A glutamate juts from a helix of the bacterial ribonuclease VapC, with an isoleucine beside it and a lysine one turn away. It marks one side of the site studied here, a patch of hydrophobic side chains bordered by arginines and lysines. The binder is a 67-residue miniprotein with two helices joined by an acidic loop.

Target: MQVLVDTSVWSEFLRRKAMHSSEIRNTLKALIEHKRLLLIGPVRQELLSGVRTADQFLELRHKLRAFPDLPISTEDYETAAEYFNRCRSDGIQGSFTDFLICAVANNHRALIYTTDGDFQHFSRVLPVSLFRPEE

Starting binder: VDDEFTPEERAELDRIWAEFDALVEADDSFYGGDDDDDEYNLELLYYALYVLALLQAREERREARRR

The two are predicted to dock like this:
């Protein structure tokens, strides 16, 4: 089963307060070794946007170019818009990237790995499943 | 278990992850300065991406043998 890892997990993976992230780090190691980690353009964009120096940006970009994005289709964008509207109707807020993650995950039968509690709310309304490290 | 690494591949991956773990332990025991609430440890990212690059190269060699 493929796992779409969102920016919140990547941020915890990179953050200096690592003591709260040991489960996340061990989980990402396993996903990496077993080639279960999916990357999409919006997450790539957010990762690159998180780097503050030009030298770090260029190096990260170069390394990430070795791994292609999972393509995002017109249908994925349309589904993301539908998911945004469905969640908004229930008073659930999220970013455009959140709903792209949900749409792509559903269309590829992938699990979503996130630390963002909003995805618990999304999963009650949207046809997506969250990755649980012990499962 | 079903797609085994060679002993050389396993040893290299284990070495990279050991360096990753050492960096994590050093970072955990040291609390940074005043303005680093959002400070990333980009060396962790380099190790993770290094593993991904090694796995990509391995896959390319395996695919080349199948053509």
């Amino acid at each position: 089963m493929q796992v779409l890892v969102d920016t919140s997990v990547w941020s915890e993976f990179l953050r200096r307060k690592a003591m709260h992230s040991s489960e996340i780090r061990n989980t990402l190691k396993a996903l990496i070794e077993h080639k279960r980690l999916l990357l999409i353009g919006p997450v790539r964009q957010e990762l690159l946007s998180g780097v503050r120096t030009a030298d770090q940006f260029l190096e990260l970009r170069h390394k990430l170019r070795a791994f292609p994005d999972l393509p995002i289709s017109t249908e994925d964008y349309e589904t993301a818009a539908e998911y945004f509207n469905r969640c908004r109707s229930d008073g659930i807020q999220g970013s455009f990237t959140d709903f792209l993650i949900c749409a792509v995950a559903n269309n590829h039968r992938a699990l979503i790995y996130t630390t963002d509690g909003d995805f618990q709310h999304f999963s009650r309304v949207l046809p997506v499943s969250l990755f649980r490290p012990e499962e | 278990v079903d797609d085994e690494f060679t002993p050389e591949e396993r040893a290299e991956l284990d070495r990279i992850w050991a360096e990753f773990d050492a960096l994590v332990e050093a970072d955990d025991s040291f609390y940074g300065g005043d303005d680093d609430d959002d400070e990333y440890n980009l060396e962790l990212l380099y190790y993770a991406l290094y593993v991904l690059a090694l796995l990509q190269a391995r896959e390319e060699r395996r695919e080349a043998r199948r053509r």

All the structures and all the changes in binding described here come from computation, and none has been measured. Each mutant is made from the best design so far, called the parent, and is compared with it.

At the outset, the binder's first helix lies along the target's R25, K29 and that glutamate, E33. The binder's loop meets the target's S11, L14 and R16, and its second helix covers the target's I32, K63 and F67.

What happens when the binder takes F20W, V24D and D28M? Predicted affinity decreases. All three sit in the first helix, where the parent's F20 rests against the target's F13, R25 and K29, its V24 leans on the target's R25, and its D28 hydrogen-bonds to the backbone of the target's M19. The mutant cannot be placed reliably, so its contacts are unknown. A larger ring may crowd the site, and aspartate is a poor substitute for valine's nonpolar surface, but no single mutation can be blamed.

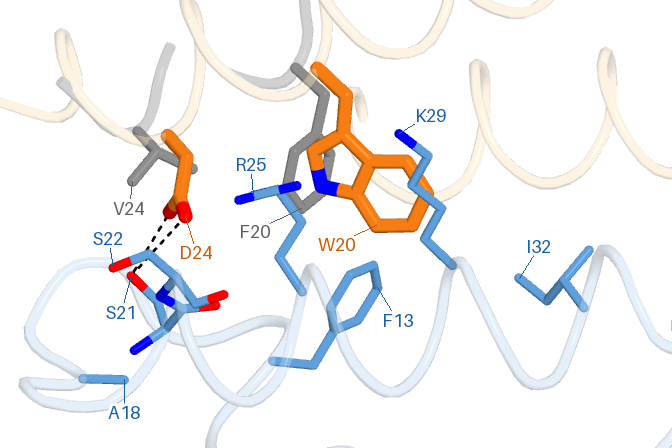
Binder mutations F20W and V24D near target F13, R25 and K29, with old side chains in gray, new ones in orange and target residues in blue. Dashes in these pictures mark polar contacts in a single prediction; only those that persist from model to model count as bonds in the text.

How does the binder fare with R10Q and Y40W? The result is a large predicted loss. The parent's R10 forms a salt bridge with the target's E33, which neutral glutamine cannot do. Its loop residue Y40 hydrogen-bonds to the target's S11 and lies against L14, whereas tryptophan is bulkier and has no hydroxyl. Either change could matter, and the mutant has no dependable pose to tell them apart.

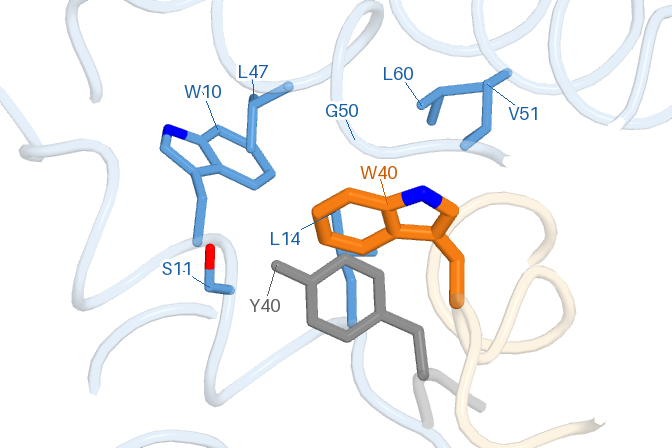
Binder mutation Y40W with target W10, S11, L14 and L47.

What follows from D21W and D27Y? Predicted affinity falls sharply. Both aspartates belong to the first helix and form salt bridges in the parent, D21 with the target's K29 and D27 with the target's R16. The mutant's placement is uncertain, but trading two negative charges for large neutral rings plausibly suits this basic surface poorly.

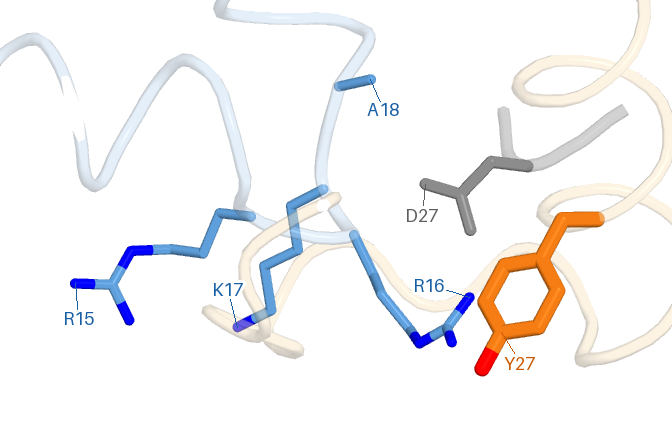
Binder mutation D27Y, overlaid on the parent's pose, with target R15, R16, K17 and A18.

What do F5Y, L13H and F20R do together? They bring a large predicted loss, and the binding mode becomes unclear. The parent's F5 and L13 only graze the target's E33, while F20 is well seated among the target's F13, R25 and K29. An arginine there would put a positive charge beside two others, which makes F20R the natural suspect, though it is not tested alone.

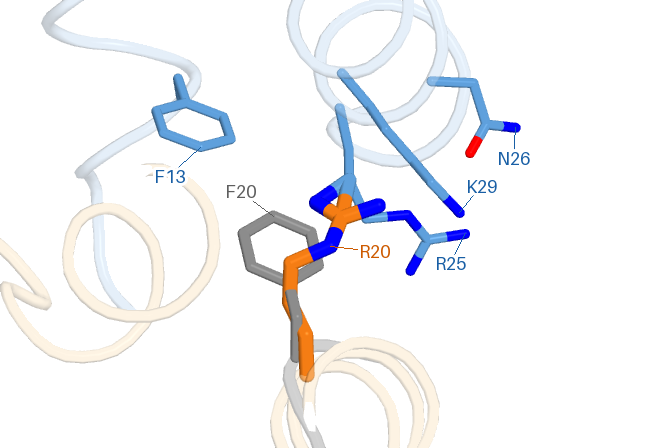
Binder mutation F20R with target F13, R25, N26 and K29.

Where do L13I, D28A and L52N leave the binder? Predicted affinity is about the same, and the parent is kept. In the first helix, I13 sits more firmly on the target's E33 than leucine did, while A28 gives up the hydrogen bond to the target's M19. In the second helix, N52 exchanges packing on the target's I32 and F67 for a hydrogen bond to the backbone of A66. Elsewhere the binder's Y31 gains contact with the target's R16, its L42 makes a backbone hydrogen bond to the target's K63, and its E59 loses a salt bridge with the target's K35. These changes may simply cancel.

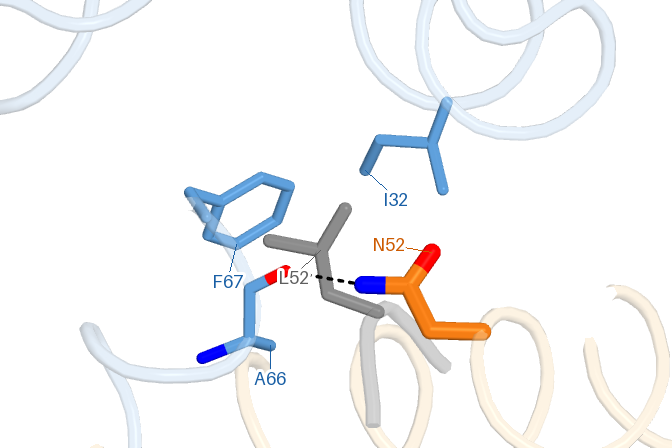
Binder mutation L52N with target I32, A66 and F67.

What is the effect of E39H with E59V? Predicted affinity goes down. The parent's E39 lies in the loop, just brushing the target's L14, R15, R16 and R52, and its E59 pairs with the target's K35 from the second helix. No trustworthy pose emerges. Removing two acids near basic residues may be the cause, although the previous mutant lost the K35 bridge with no net penalty.

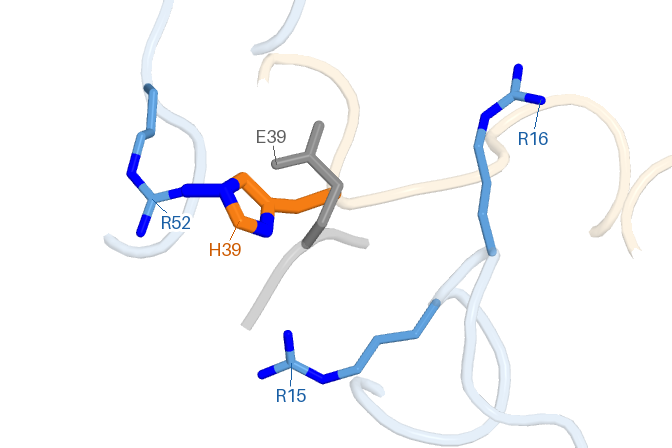
Binder mutation E39H with target R15, R16 and R52.

How does the second helix respond to L45K and Q56D? A large loss is predicted. The parent's L45 presses on the target's L14, while its Q56 has no lasting contact with the target. The mutant's own contacts cannot be established, but lysine at 45 would bring a charge into a hydrophobic patch, where giving up its surrounding water is probably costly.

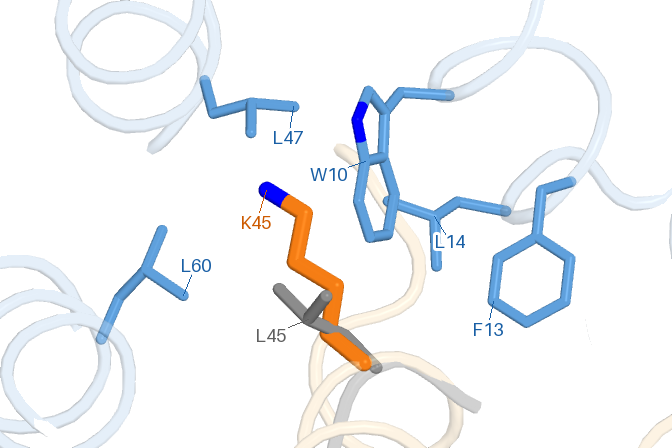
Binder mutation L45K with target W10, F13, L14, L47 and L60.

What comes of L44M, L52I and L55Q? Predicted affinity decreases. Along the binder's second helix, M44 reaches the target's F13, which leucine only skimmed, and I52 covers the target's A66 and F67 in place of I32 and F67. Q55 also leaves the target's I32, hydrogen-bonding to the backbone of E33 and resting on K35.

The first helix changes too. The binder's W17 and D21 pick up the target's R25, but W17 loses its hydrogen bond to the target's E33, and F20 comes away from the target's F13 and K29. The binder's R10 also ends up near the like-charged K29 of the target. The new contacts apparently fail to make up for those disturbed.

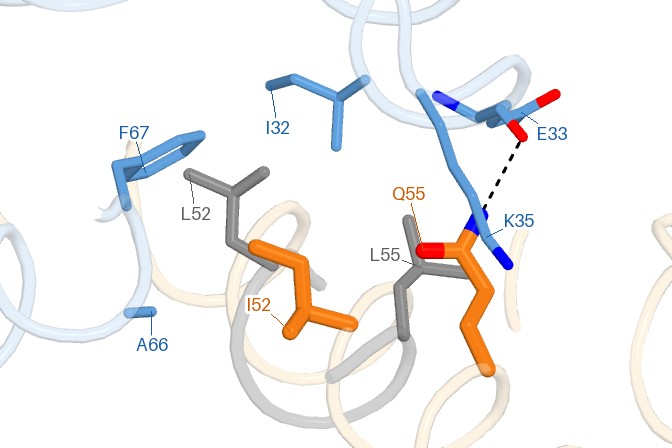
Binder mutations L55Q and L52I with target I32, E33, K35, A66 and F67.

What if the binder carries F5W, E39D and Y40E? This gives a predicted loss, with no reliable pose. The parent's F5 and E39 are at the fringe of the interface, but Y40 both packs and hydrogen-bonds at the target's S11. Glutamate lacks the ring that covers the target's L14, so its charge may be misplaced here despite the arginines nearby.

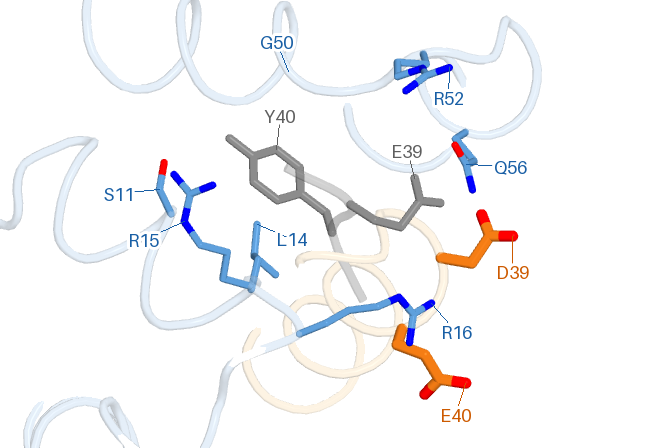
Binder mutations Y40E and E39D, overlaid on the parent's pose, with target S11, L14, R15 and R16.

How do D27N and Y40R compare with the parent? Predicted affinity is lower, and the mutant's position is in doubt. Asparagine keeps roughly the shape of the binder's D27 but lacks the charge that pairs with the target's R16. Arginine at 40 replaces the ring on the target's L14 with a positive charge close to R15 and R16. Both are plausible costs.

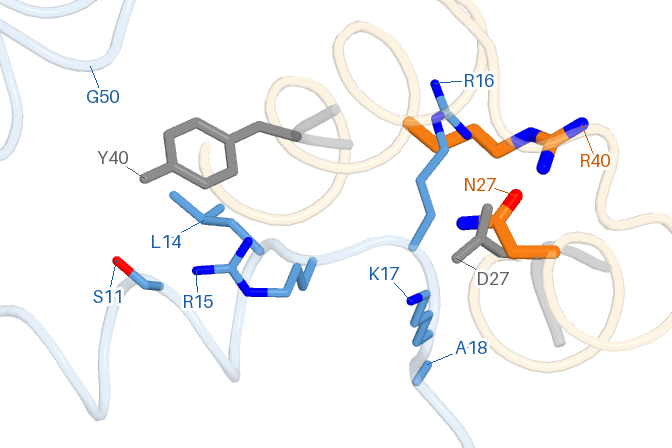
Binder mutations Y40R and D27N, overlaid on the parent's pose, with target S11, L14, R15 and R16.

What does F20H do alongside L52N? The pair produces a predicted loss and leaves the pose unresolved. The parent's F20 lies on the target's F13, R25 and K29, and its L52 on the target's I32 and F67. L52N appeared earlier in a mutant with no net change, so suspicion falls on histidine, a smaller and more polar ring than phenylalanine. The accompanying mutations differ, however, so this remains an inference.

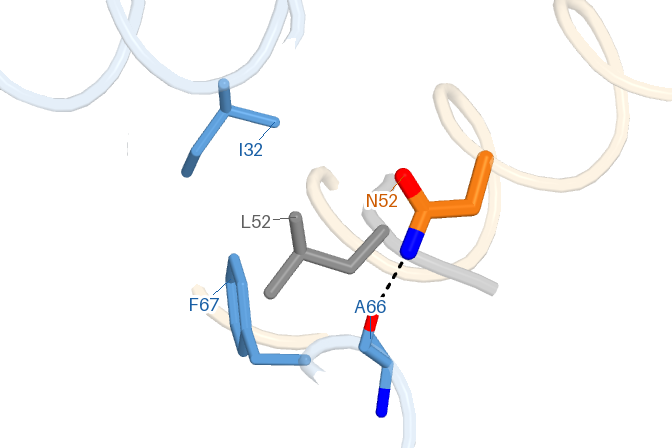
Binder mutation L52N with target I32, A66 and F67.

What do L49F and A53V change? Predicted affinity holds level, so neither is carried forward. Both sit in the second helix, where F49 rests on the target's A66 in place of leucine's contact with K63. Position 53 stays clear of the target with either side chain. There seems to be room for a ring at 49, but no evident reward for it.

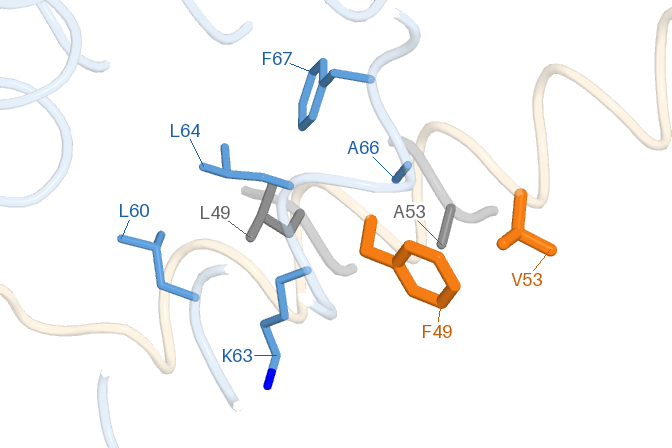
Binder mutations L49F and A53V with target K63, A66 and F67.

What results from Y40M and L45Y? Predicted affinity drops. In the parent, Y40 in the loop and L45 in the second helix both touch the target's L14. Methionine cannot reproduce tyrosine's hydrogen bond to the target's S11, and a rigid ring at 45 may not fit where leucine does. With no firm pose for the mutant, these explanations are tentative.

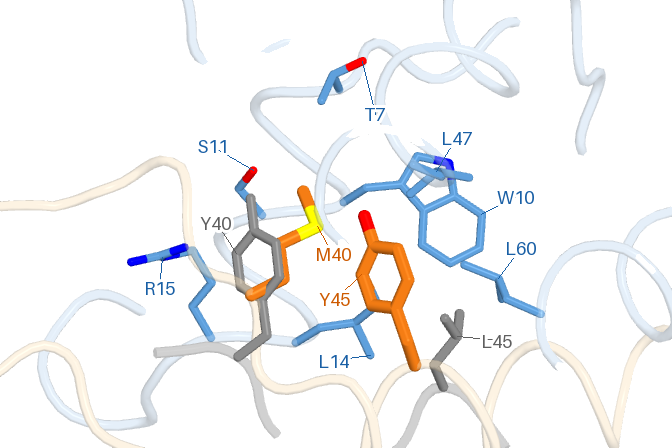
Binder mutations Y40M and L45Y with target W10, S11, L14 and L60.

How does the binder take W17Y with Q56L? Predicted affinity decreases steeply, and no convincing pose is found. The binder's Q56 makes no regular contact, whereas its W17, in the first helix, lies on the target's K29 and hydrogen-bonds to E33. Tyrosine is also aromatic and can donate a hydrogen bond, but its different geometry may prevent it from doing both jobs at once.

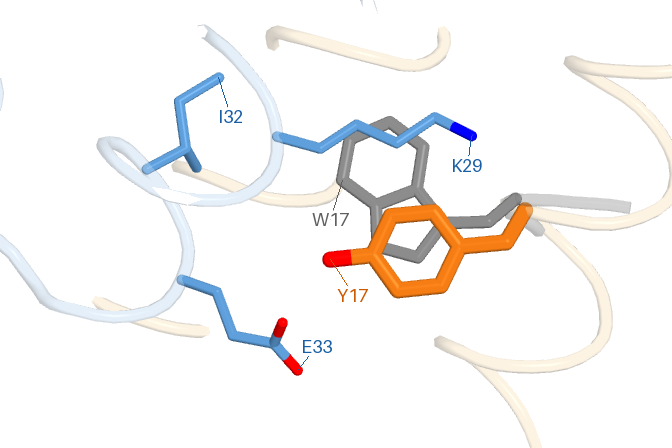
Binder mutation W17Y with target K29, I32 and E33.

What about W17Q, D27Y and L44W? Together they cause a large predicted loss. Glutamine lacks the broad face that the binder's W17 lays on the target's K29, and tyrosine at 27 cannot form a salt bridge with the target's R16. Tryptophan at 44 adds bulk where leucine lightly touches the target's F13, L14 and R25. The mutant's placement is too uncertain to apportion the damage.

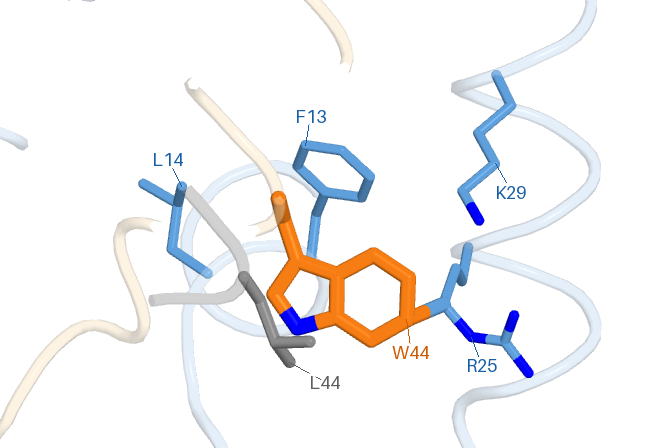
Binder mutation L44W with target F13, L14, R25 and K29.

What happens with L42P, L49A and L55A? Predicted affinity increases greatly, and this mutant becomes the parent. All three mutations are in the second helix. P42 lies against the target's E59 and L60, where leucine touched the target's Q56. A49 meets the target's F67 instead of K63, and A55 moves from the target's I32 and E33 to K35. In addition, the binder's Y40 now reaches the target's L47 and L60, and its E43 forms a salt bridge with the target's K63.

Proline is well suited to the start of a helix, and smaller side chains may let this helix settle more snugly. The gain belongs to the set, since none of the three is tested alone.

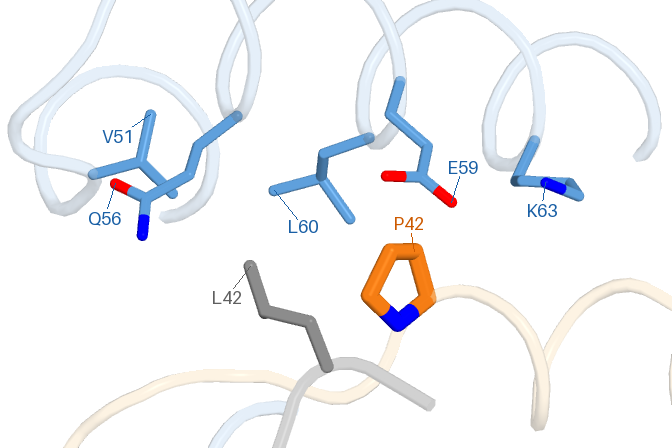
Binder mutation L42P with target Q56, E59, L60 and K63.

How does this parent respond to F20M, D21L and E59Q? There is a large predicted loss, and the binder shifts on the target. M20 keeps none of phenylalanine's steady contacts with the target's F13, R25 and K29. L21 touches the target's R25 but cannot form the salt bridge to K29, and Q59 lets go of the target's K35.

The binder's W17 also loses its hold on the target's E33, and V24 leaves the target's R25. New contacts from the binder's W17 and E25 to the target's R25, and from P42 to the target's K63, evidently do not compensate. The first helix seems to depend on its ring and charge pairing to stay in register.

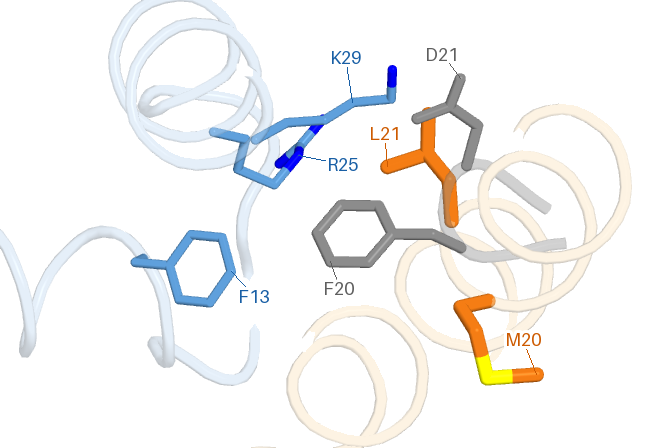
Binder mutations F20M and D21L with target F13, R25 and K29.

What do L13V and F30K do? They yield a predicted gain, and both are carried forward into a new parent. In the first helix, V13 sits on the target's E33 just as leucine does in the parent, and position 30 has no stable target contact before or after. The binder's R58 gains a hydrogen bond to the backbone of the target's E33, while its E59 stops packing against the target's K35. These small changes do not clearly explain the gain.

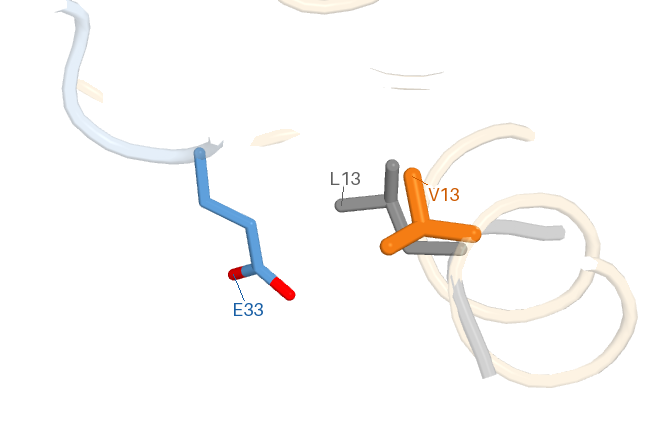
Binder mutation L13V with target E33.

What is the outcome of D35E with L52N? Predicted affinity is essentially unchanged, and the parent stays. The binder's loop residue 35 loses its faint contact with the target's K17. N52 leaves the target's I32 but remains on F67 and hydrogen-bonds to K35. The binder's L45 and A55 gain contact with the target's W10 and E33 respectively, while A49 comes off the target's F67. Once again, position 52 seems able to trade some packing for a polar contact.

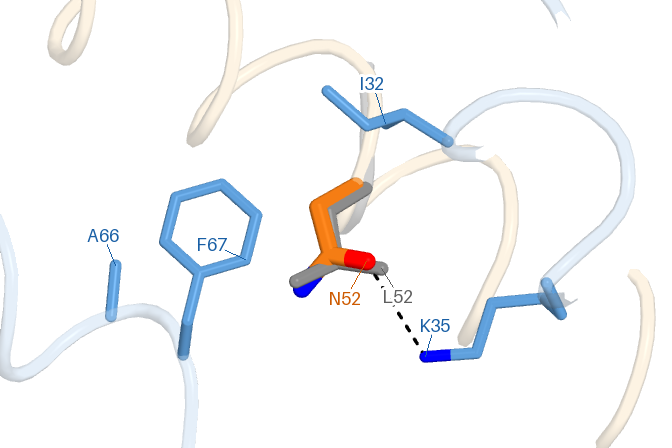
Binder mutation L52N with target I32, K35, A66 and F67.

The best design overall carries L13V, F30K, L42P, L49A and L55A. Its predicted affinity is far above that of the starting binder, and its interface is modelled with confidence.

Final binder: VDDEFTPEERAEVDRIWAEFDALVEADDSKYGGDDDDDEYNPELLYYAAYVLALAQAREERREARRR

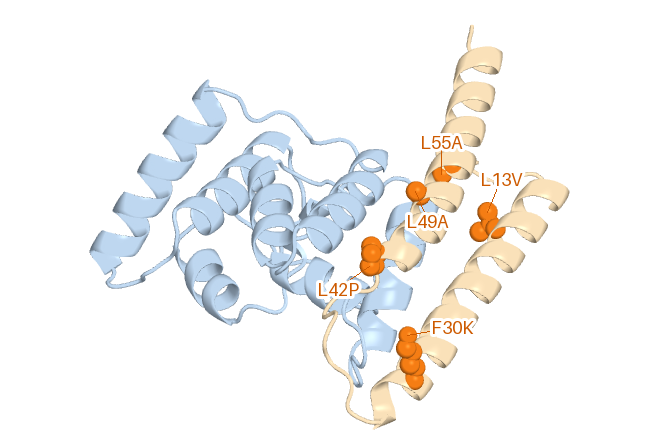
The final complex, with the target in pale blue, the binder in pale orange and the side chains that differ from the start as orange spheres.

What does this target want from a binder? Because mutations always come in groups, the lessons are patterns rather than isolated effects. On the binder's first helix, the predictions favor tryptophan at 17, covering the target's K29 and hydrogen-bonding to E33, and phenylalanine at 20, against the target's F13, R25 and K29. They favor complementary charges around these rings, with binder R10 facing target E33, and binder D21 and D27 facing target K29 and R16.

At the target's hydrophobic patch, the predictions favor tyrosine at binder position 40, which hydrogen-bonds to the target's S11 and packs on L14, L47, V51 and L60. They also favor leucine at binder position 45, which in the final design touches the target's L14, K63, L64 and F67. The second helix does best with proline at 42 and alanines at 49 and 55 together, an arrangement in which the binder's E43 pairs with the target's K63. Binder position 52 is more forgiving.

The predictions argue against replacing the binder's rings at 17, 20 and 40, even with other aromatics, and against putting charge or extra bulk at 45. They also argue against removing the aspartates at 21 and 27, or adding positive charge where the binder faces the target's arginines and lysines.